Shaping a minibinder against a RelE/ParE family toxin

The target, a type II toxin-antitoxin system RelE/ParE family toxin from Blastopirellula, has the sequence: MSRLRYSADAKTDLTNIAAHIAGDEPIAARRWLSKLREKCRFIASQPDIGDVREELGSDIRATALGRYVIYFRHRASGVEIVRILPGDCDPMYQQL

The starting design is a minibinder of 85 residues: MLSLKQQLIFFLLDAIKLSLDVDEDDIEVSKKVKSTINYVLFLISAVNSSGGNPKIDKIISKEMKKEKKSFLKLKKKYKKRKKKR

Computed backbone of the complex, before any changes:
């Protein structure tokens, strides 16, 4: 199975989102974390999933998870999750 | 001067960060970290439901400290094992 890794920025994105949800709705935060992990495993298992986003960098792909977009790239040993941003966020300003 | 809820949220962040570093093939550590995250989320829910009752919040604080002690042992053990490699 392809390995799944998170960039430092993606770890920060993920933890900030989870903490924000958990403050008011901890059950929803648990569900979101479960859905995120399931989606990331799916990305790692399906190398051609998502939309190519060449304007953000070579090998960058994107796919949705609810209100968020997961940006990732393929590596020799698997998939790196690069960023997890709100769908209304312009990724060109977030520096991938 | 962090509130109990803020302390739980910082604990949650630390547990989530460890879960993202742990190899999924390390089933024992992965399972324990997931259990910690779920328990911390439960304690946050309990704080939200306590209405600020100091007796209830004191119990929640005690449970948080127990879980954090266990979590820090697990984190230390995991990082020591990764250094050997």
């Amino acid at each position: 199975m392809s390995r799944l890794r998170y960039s430092a920025d993606a770890k920060t994105d993920l933890t900030n989102i989870a903490a924000h949800i958990a403050g008011d709705e901890p059950i929803a935060a648990r569900r979101w974390l479960s859905k995120l992990r399931e989606k990331c495993r799916f990305i790692a298992s399906q190398p051609d999933i998502g939309d190519v986003r060449e304007e953000l960098g070579s090998d960058i792909r994107a796919t949705a998870l609810g209100r968020y977009v997961i940006y990732f790239r393929h590596r020799a040993s698997g998939v790196e999750i690069v960023r997890i941003l709100p769908g209304d966020c312009d990724p060109m300003y977030q520096q991938l | 001067m962090l509130s109990l809820k803020q302390q739980l949220i910082f604990f949650l962040l630390d547990a989530i960060k460890l879960s993202l570093d742990v190899d999924e093939d390390d089933i024992e550590v992965s399972k324990k970290v997931k259990s910690t995250i779920n328990y911390v989320l439960f304690l946050i829910s309990a704080v939200n439901s306590s209405g600020g009752n100091p007796k209830i919040d004191k119990i929640i604080s005690k449970e948080m400290k127990k879980e954090k002690k266990s979590f820090l042992k697990l984190k230390k053990k995991y990082k020591k094992r990764k250094k050997k490699r």

The site is mostly helical. It includes the target's nonpolar Leu14, Ala19, Pro26 and Leu33, the basic Lys11, Arg30, Arg37 and Arg41, and Arg3 and Tyr6 on a strand. The binder meets it with two helices and the loop between them. All structures and effects described here are computed predictions, judged at the interface, and none is measured. Mutations are always in the binder, and each variant is compared with the parent, the best design up to that point.

The first variant combines L20I, D21Q and E24Y. In the parent, Leu20 of helix 1 packs against the target's Tyr6, Lys11 and Leu14, while Asp21 and the loop residue Glu24 form salt bridges with its Lys11 and Arg41. The combination is predicted to be very harmful. Ile20 and Gln21 both lose hold of Lys11, and Tyr24 lies against the target's Leu4 and Arg41. Removing two acids beside a basic surface may contribute, but the mutations cannot be separated.

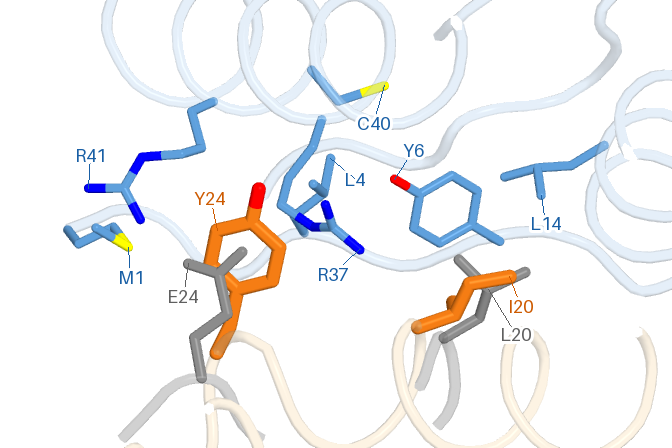
L20I and E24Y near the target's Tyr6, Leu14 and Arg41, with old side chains in gray, new ones in orange and target residues in blue. Dashes in these pictures mark polar contacts in a single prediction; the discussion ignores those that don't recur across predictions.

I16F acts alone on a helix 1 residue that rests against the target's Thr15 and Leu33. The predicted effect is strongly harmful. Phe16 additionally reaches the target's Leu14, Ala18 and Leu36, yet helix 2 loses its contacts with the target's Ala22 and Gly23. The ring probably takes up too much room and shifts the binder, so touching more residues need not mean fitting better.

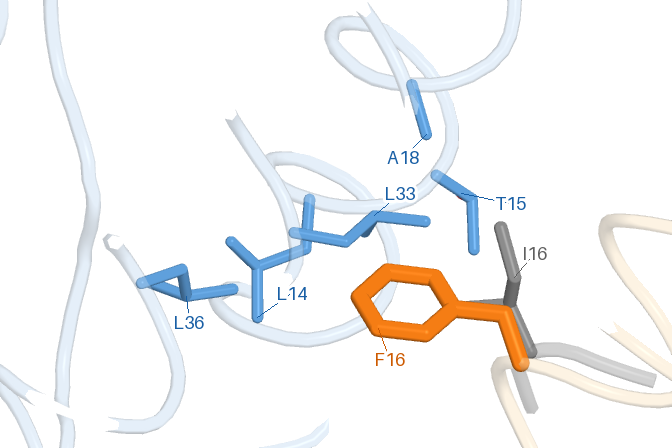
I16F with the target's Leu14, Thr15, Ala18, Leu33 and Leu36.

L13M, I16M and L41I are introduced together. Leu13 touches the target's Thr15 and Ala19, Ile16 its Thr15 and Leu33, and Leu41, in helix 2, its Pro26 and Arg30. These mutations are predicted to be harmless but bring no gain. Each new side chain keeps the old partners, with Met13 adding the target's Asn16 and Met16 its Ala18, although helix 2 loses some packing. Flexible methionine may adapt at position 16 where a rigid ring cannot.

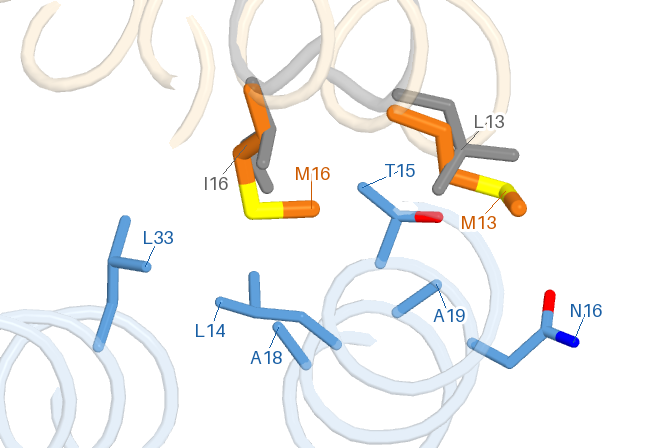
I16M and L13M near the target's Thr15, Asn16, Ala18, Ala19 and Leu33.

L41F enlarges the leucine lying on the target's Pro26 and Arg30. It is predicted to be helpful, and the variant becomes the parent. Phe41 keeps both contacts and extends to the target's Ala29 and Leu33. Some contacts shift elsewhere, but the likely source of the gain is a broad ring covering nonpolar surface that leucine left open.

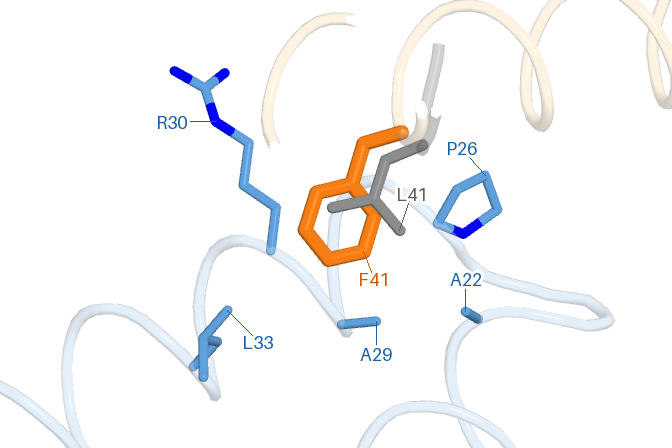
L41F among the target's Pro26, Ala29, Arg30 and Leu33.

In the variant carrying S19F, I44L and S45L, the affected residues are Ser19, which hydrogen bonds to the target's Arg37, Ile44, which packs on its Pro26, and Ser45, which grazes its Pro26 and Ile27. The set is predicted to be harmful. Both leucines pack against Pro26, but Phe19 merely leans on Arg37, and the binder's Leu20 loses contact with that arginine. The missing hydrogen bonds are a plausible cost, though not an isolated one.

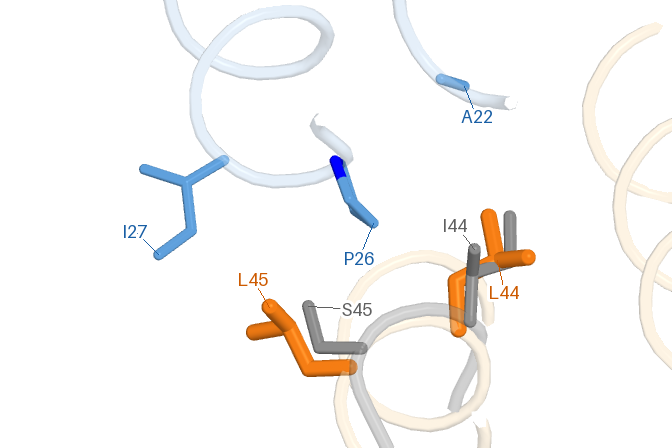
I44L and S45L beside the target's Ala22, Pro26 and Ile27.

Another variant joins L20Q, E24Y and I37V. Leu20 now sits among the target's Tyr6, Lys11, Leu14 and Arg37, Glu24 pairs with its Arg41, and Ile37 only brushes its Leu33. Together they are predicted to be severely harmful. No reliable binding arrangement emerges, so there are no new contacts to interpret. A polar amide may suit Leu20's partly nonpolar surroundings poorly.

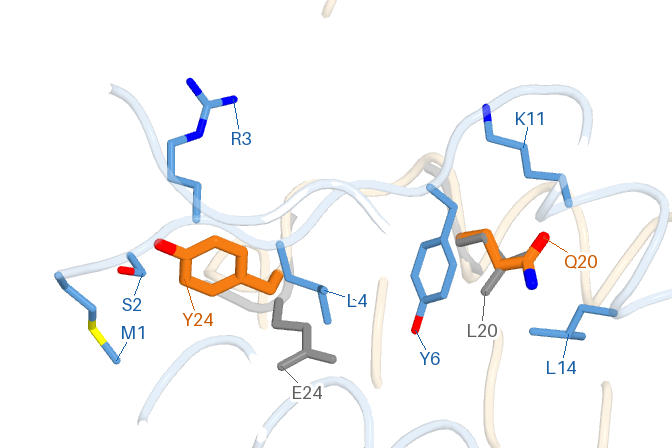
L20Q and E24Y, superposed on the parent's pose, near the target's Arg3, Tyr6, Lys11 and Leu14.

L20Y, N38Y and F41M replace the same leucine, an asparagine at the edge of the target's Arg30, and the ring spanning its Pro26 to Leu33. Here too the prediction is very harmful, and the binder cannot be placed with confidence. Crowding at position 20 and loss of the ring at 41 are both possible causes.

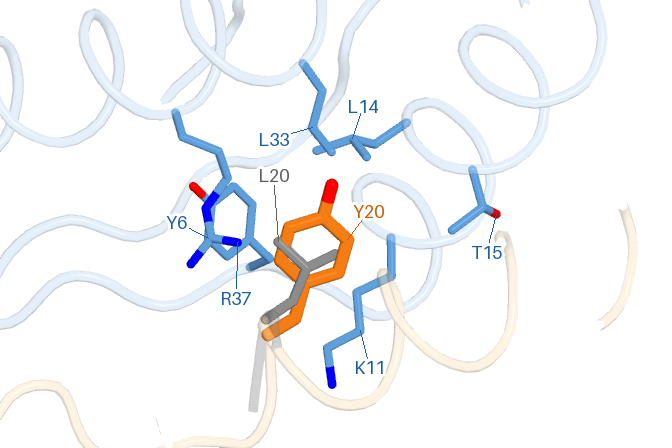
L20Y, overlaid on the parent's pose, with the target's Tyr6, Lys11, Leu14 and Arg37.

F41T changes only the phenylalanine that covers the target's Pro26, Ala29, Arg30 and Leu33. This single mutation is predicted to be highly harmful. Thr41 touches the target's Pro26, Ile27 and Arg30 but falls short of Ala29 and Leu33. A small polar side chain apparently leaves this nonpolar patch underfilled.

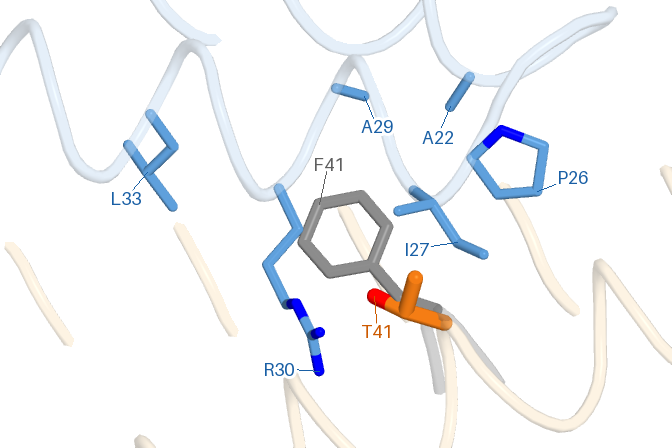
F41T with the target's Pro26, Ile27, Ala29, Arg30 and Leu33.

Further along helix 2, N48L replaces a residue in only faint contact with the target's Gly23, Asp24 and Pro26. It is predicted to be harmless, and the parent is kept. Leu48 packs on Asp24 and Pro26, while the binder's Lys5 loses its packing on Gly23. Small gains and losses at this edge may cancel.

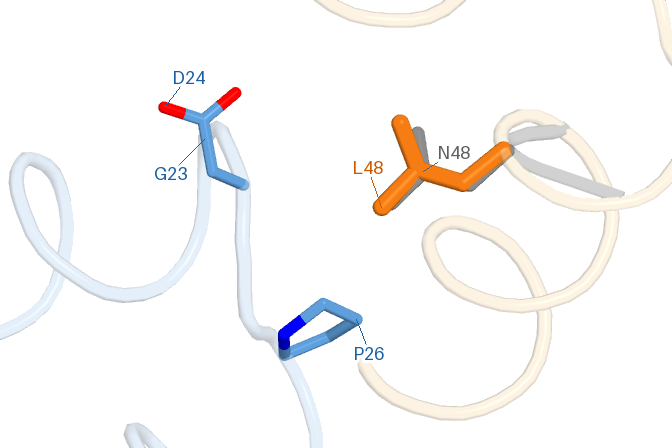
N48L beside the target's Gly23, Asp24 and Pro26.

L13G, L20A and N38D shorten the leucines lying on the target's Thr15 and Ala19 and around its Tyr6 and Leu14, and place an acid where Asn38 skims its Arg30. The net result is predicted to be harmless, with no advance on the parent. Gly13 scarcely reaches the target, Ala20 still packs on its Tyr6 and Lys11, and Asp38 forms a salt bridge with Arg30. The binder's Ile16 also picks up the target's Leu14, which may offset the lost packing. Neither leucine is indispensable in this combination.

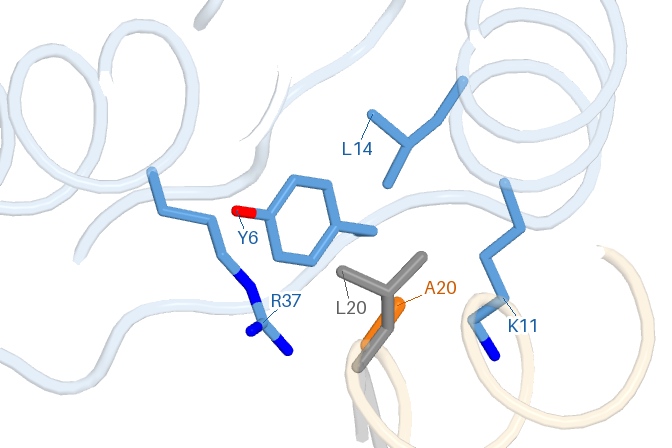
L20A with the target's Tyr6, Lys11, Leu14 and Arg37.

With L13K, K17Y and S45A, the residues replaced are Leu13, on the target's Thr15 and Ala19, Lys17, loosely beside its Thr15, and Ser45, loosely beside its Pro26 and Ile27. The combination is predicted to be helpful, and all three mutations pass into the new parent. Lys13 hydrogen bonds to the target's Asn16 while still packing on Ala19, Tyr17 lies over its Lys11 and Thr15, and Ala45 settles on Pro26. The binder's Lys5 and Asp23 also gain salt bridges to the target's Asp24 and Arg3. A closer match to this mixed polar and nonpolar surface seems likely, but no single mutation can be credited.

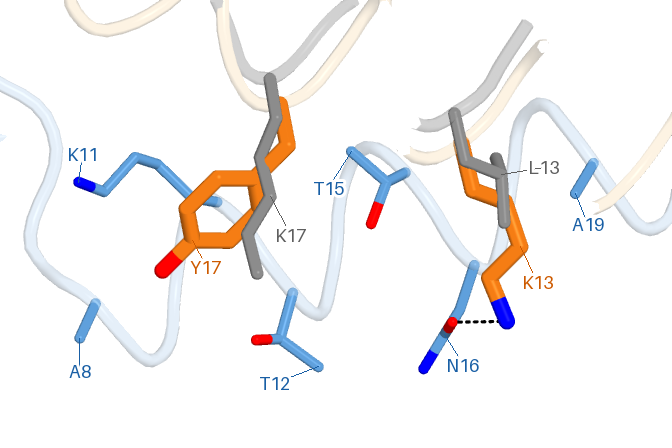
L13K and K17Y near the target's Lys11, Thr15, Asn16 and Ala19.

S19G, I37Y and F41V alter the serine bonded to the target's Arg37, the isoleucine brushing its Leu33, and the ring that now also reaches its Ala22. A harmful effect is predicted. Gly19 retains only a backbone hydrogen bond, Tyr37 packs on Leu33, and Val41 touches just the target's Pro26 and Ile27. The shrunken footprint at 41 echoes F41T and probably accounts for part of the loss.

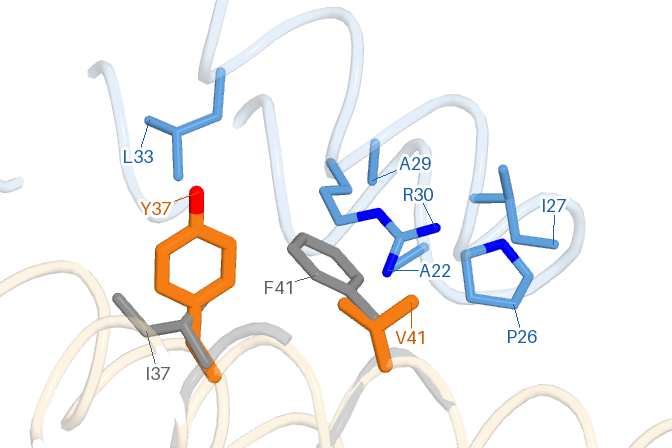
F41V and I37Y near the target's Pro26, Ile27, Arg30 and Leu33.

Y17H, L20G and I44L remove the tyrosine on the target's Lys11 and Thr15, the leucine beside its Tyr6 and Leu14, and the isoleucine on its Ala22 and Pro26. This variant is also predicted to be harmful. His17 keeps only Lys11, Leu44 keeps only Pro26, and Gly20 hardly meets the target. Polar contacts from the binder's Lys5, Lys13 and Ser19 are lost as well, suggesting a general loosening.

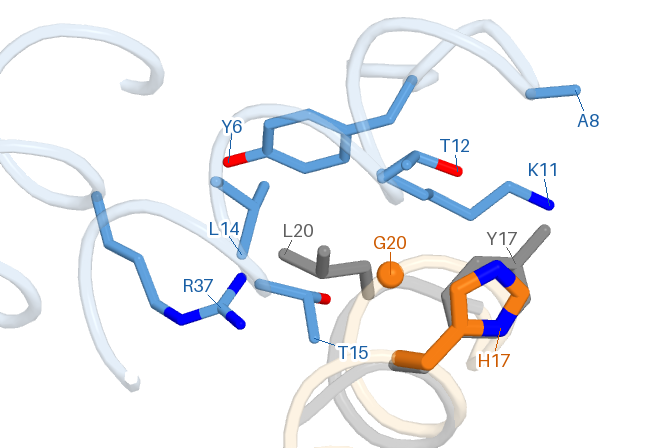
L20G and Y17H near the target's Tyr6, Lys11, Leu14 and Thr15.

N38D appears on its own, in a parent where Asn38 hydrogen bonds to the target's Arg30. The predictions class it as harmless, and it is not adopted. Asp38 packs on Arg30 and forms a salt bridge with it, but the binder's Lys34 now lies near the same arginine. Repulsion there may cancel what little is gained by trading one polar contact for another.

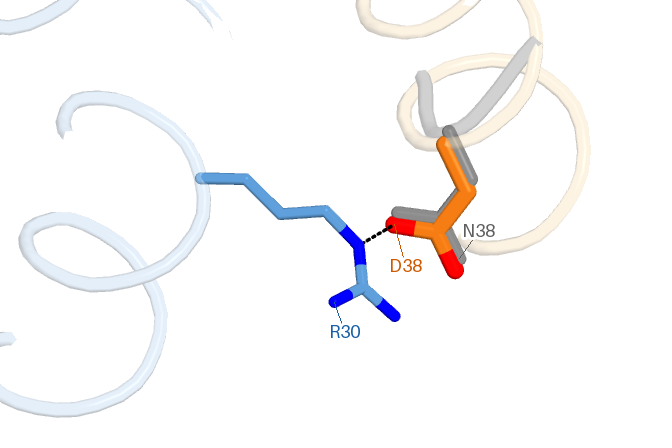
N38D beside the target's Arg30.

L20K, D23A and N48L combine changes to the leucine flanked by the target's Lys11 and Arg37, the loop aspartate paired with its Arg3, and the asparagine near its Gly23. They are predicted to be very harmful, leaving no dependable pose. Since N48L was tolerated in an earlier parent, suspicion falls on the other two, which add a positive charge and remove a negative one beside a basic surface.

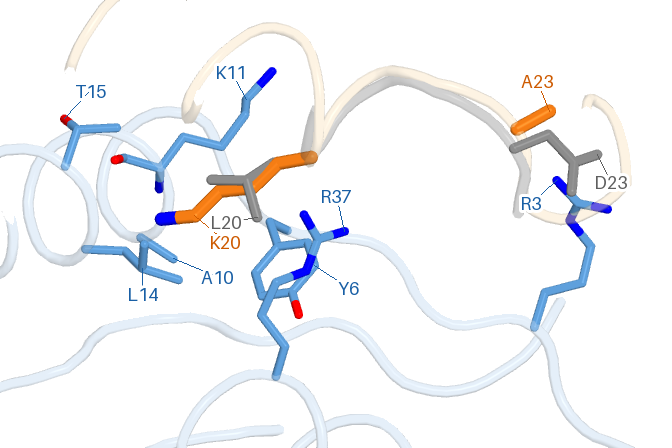
L20K and D23A, superposed on the parent's pose, near the target's Arg3, Tyr6, Lys11 and Arg37.

A45G removes the methyl group resting on the target's Pro26. Its predicted effect is harmless, and the parent stands. Gly45 makes only marginal contact with the proline, so this bit of packing seems to contribute little.

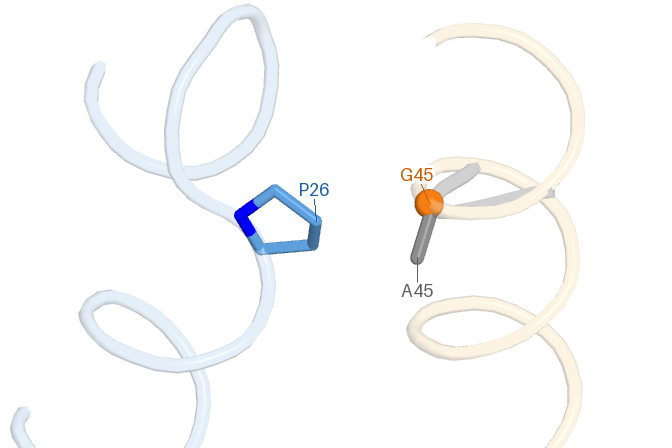
A45G beside the target's Pro26.

E24K reverses the charge of the loop residue that now forms salt bridges with the target's Arg37 and Arg41. The reversal is predicted to be harmless, though no improvement. Lys24 has no lasting contact with the target, and the contacts do not explain why this costs so little. The result does suggest that losing the Glu24 salt bridge is not enough to explain the variants containing E24Y.

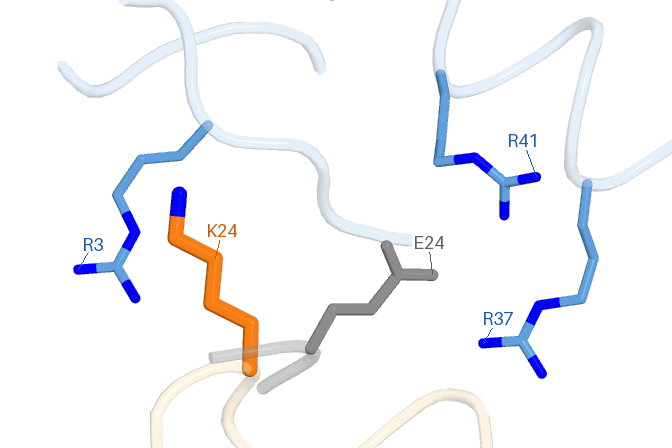
E24K near the target's Arg3, Arg37 and Arg41.

The best design carries L13K, K17Y, L41F and S45A. It is predicted to be far better than the start, with a confidently modelled interface, and its sequence is: MLSLKQQLIFFLKDAIYLSLDVDEDDIEVSKKVKSTINYVFFLIAAVNSSGGNPKIDKIISKEMKKEKKSFLKLKKKYKKRKKKR

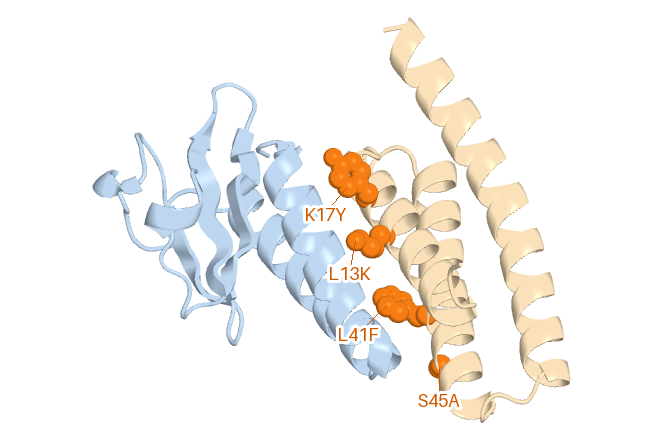
The final complex, with the target in pale blue, the binder in pale orange and side chains that differ from the start as orange spheres.

The predictions favor, most clearly, a large aromatic side chain at binder position 41, covering the target's patch from Ala22 and Pro26 to Leu33, and they disfavor small residues there. Position 16, against the target's Thr15 and Leu33, suits a medium aliphatic side chain and not phenylalanine. Leucine is the best-supported choice at 20: alanine is tolerated in one combination, whereas every variant with isoleucine, glycine, glutamine, tyrosine or lysine there fares worse, always alongside other mutations. Lys13, Tyr17 and Ala45 are favored as a set.

Around this core, the predictions support keeping Ser19 for hydrogen bonding to the target's Arg37, Ile44 on its Ala22 and Pro26, and Asp21 and Asp23 facing its Lys11 and Arg3, although none is tested alone. Binder positions 24, 38, 45 and 48 each accept a single substitution with little predicted effect. Filling the nonpolar patch with side chains of the right size appears to matter more than adding contacts at its rim.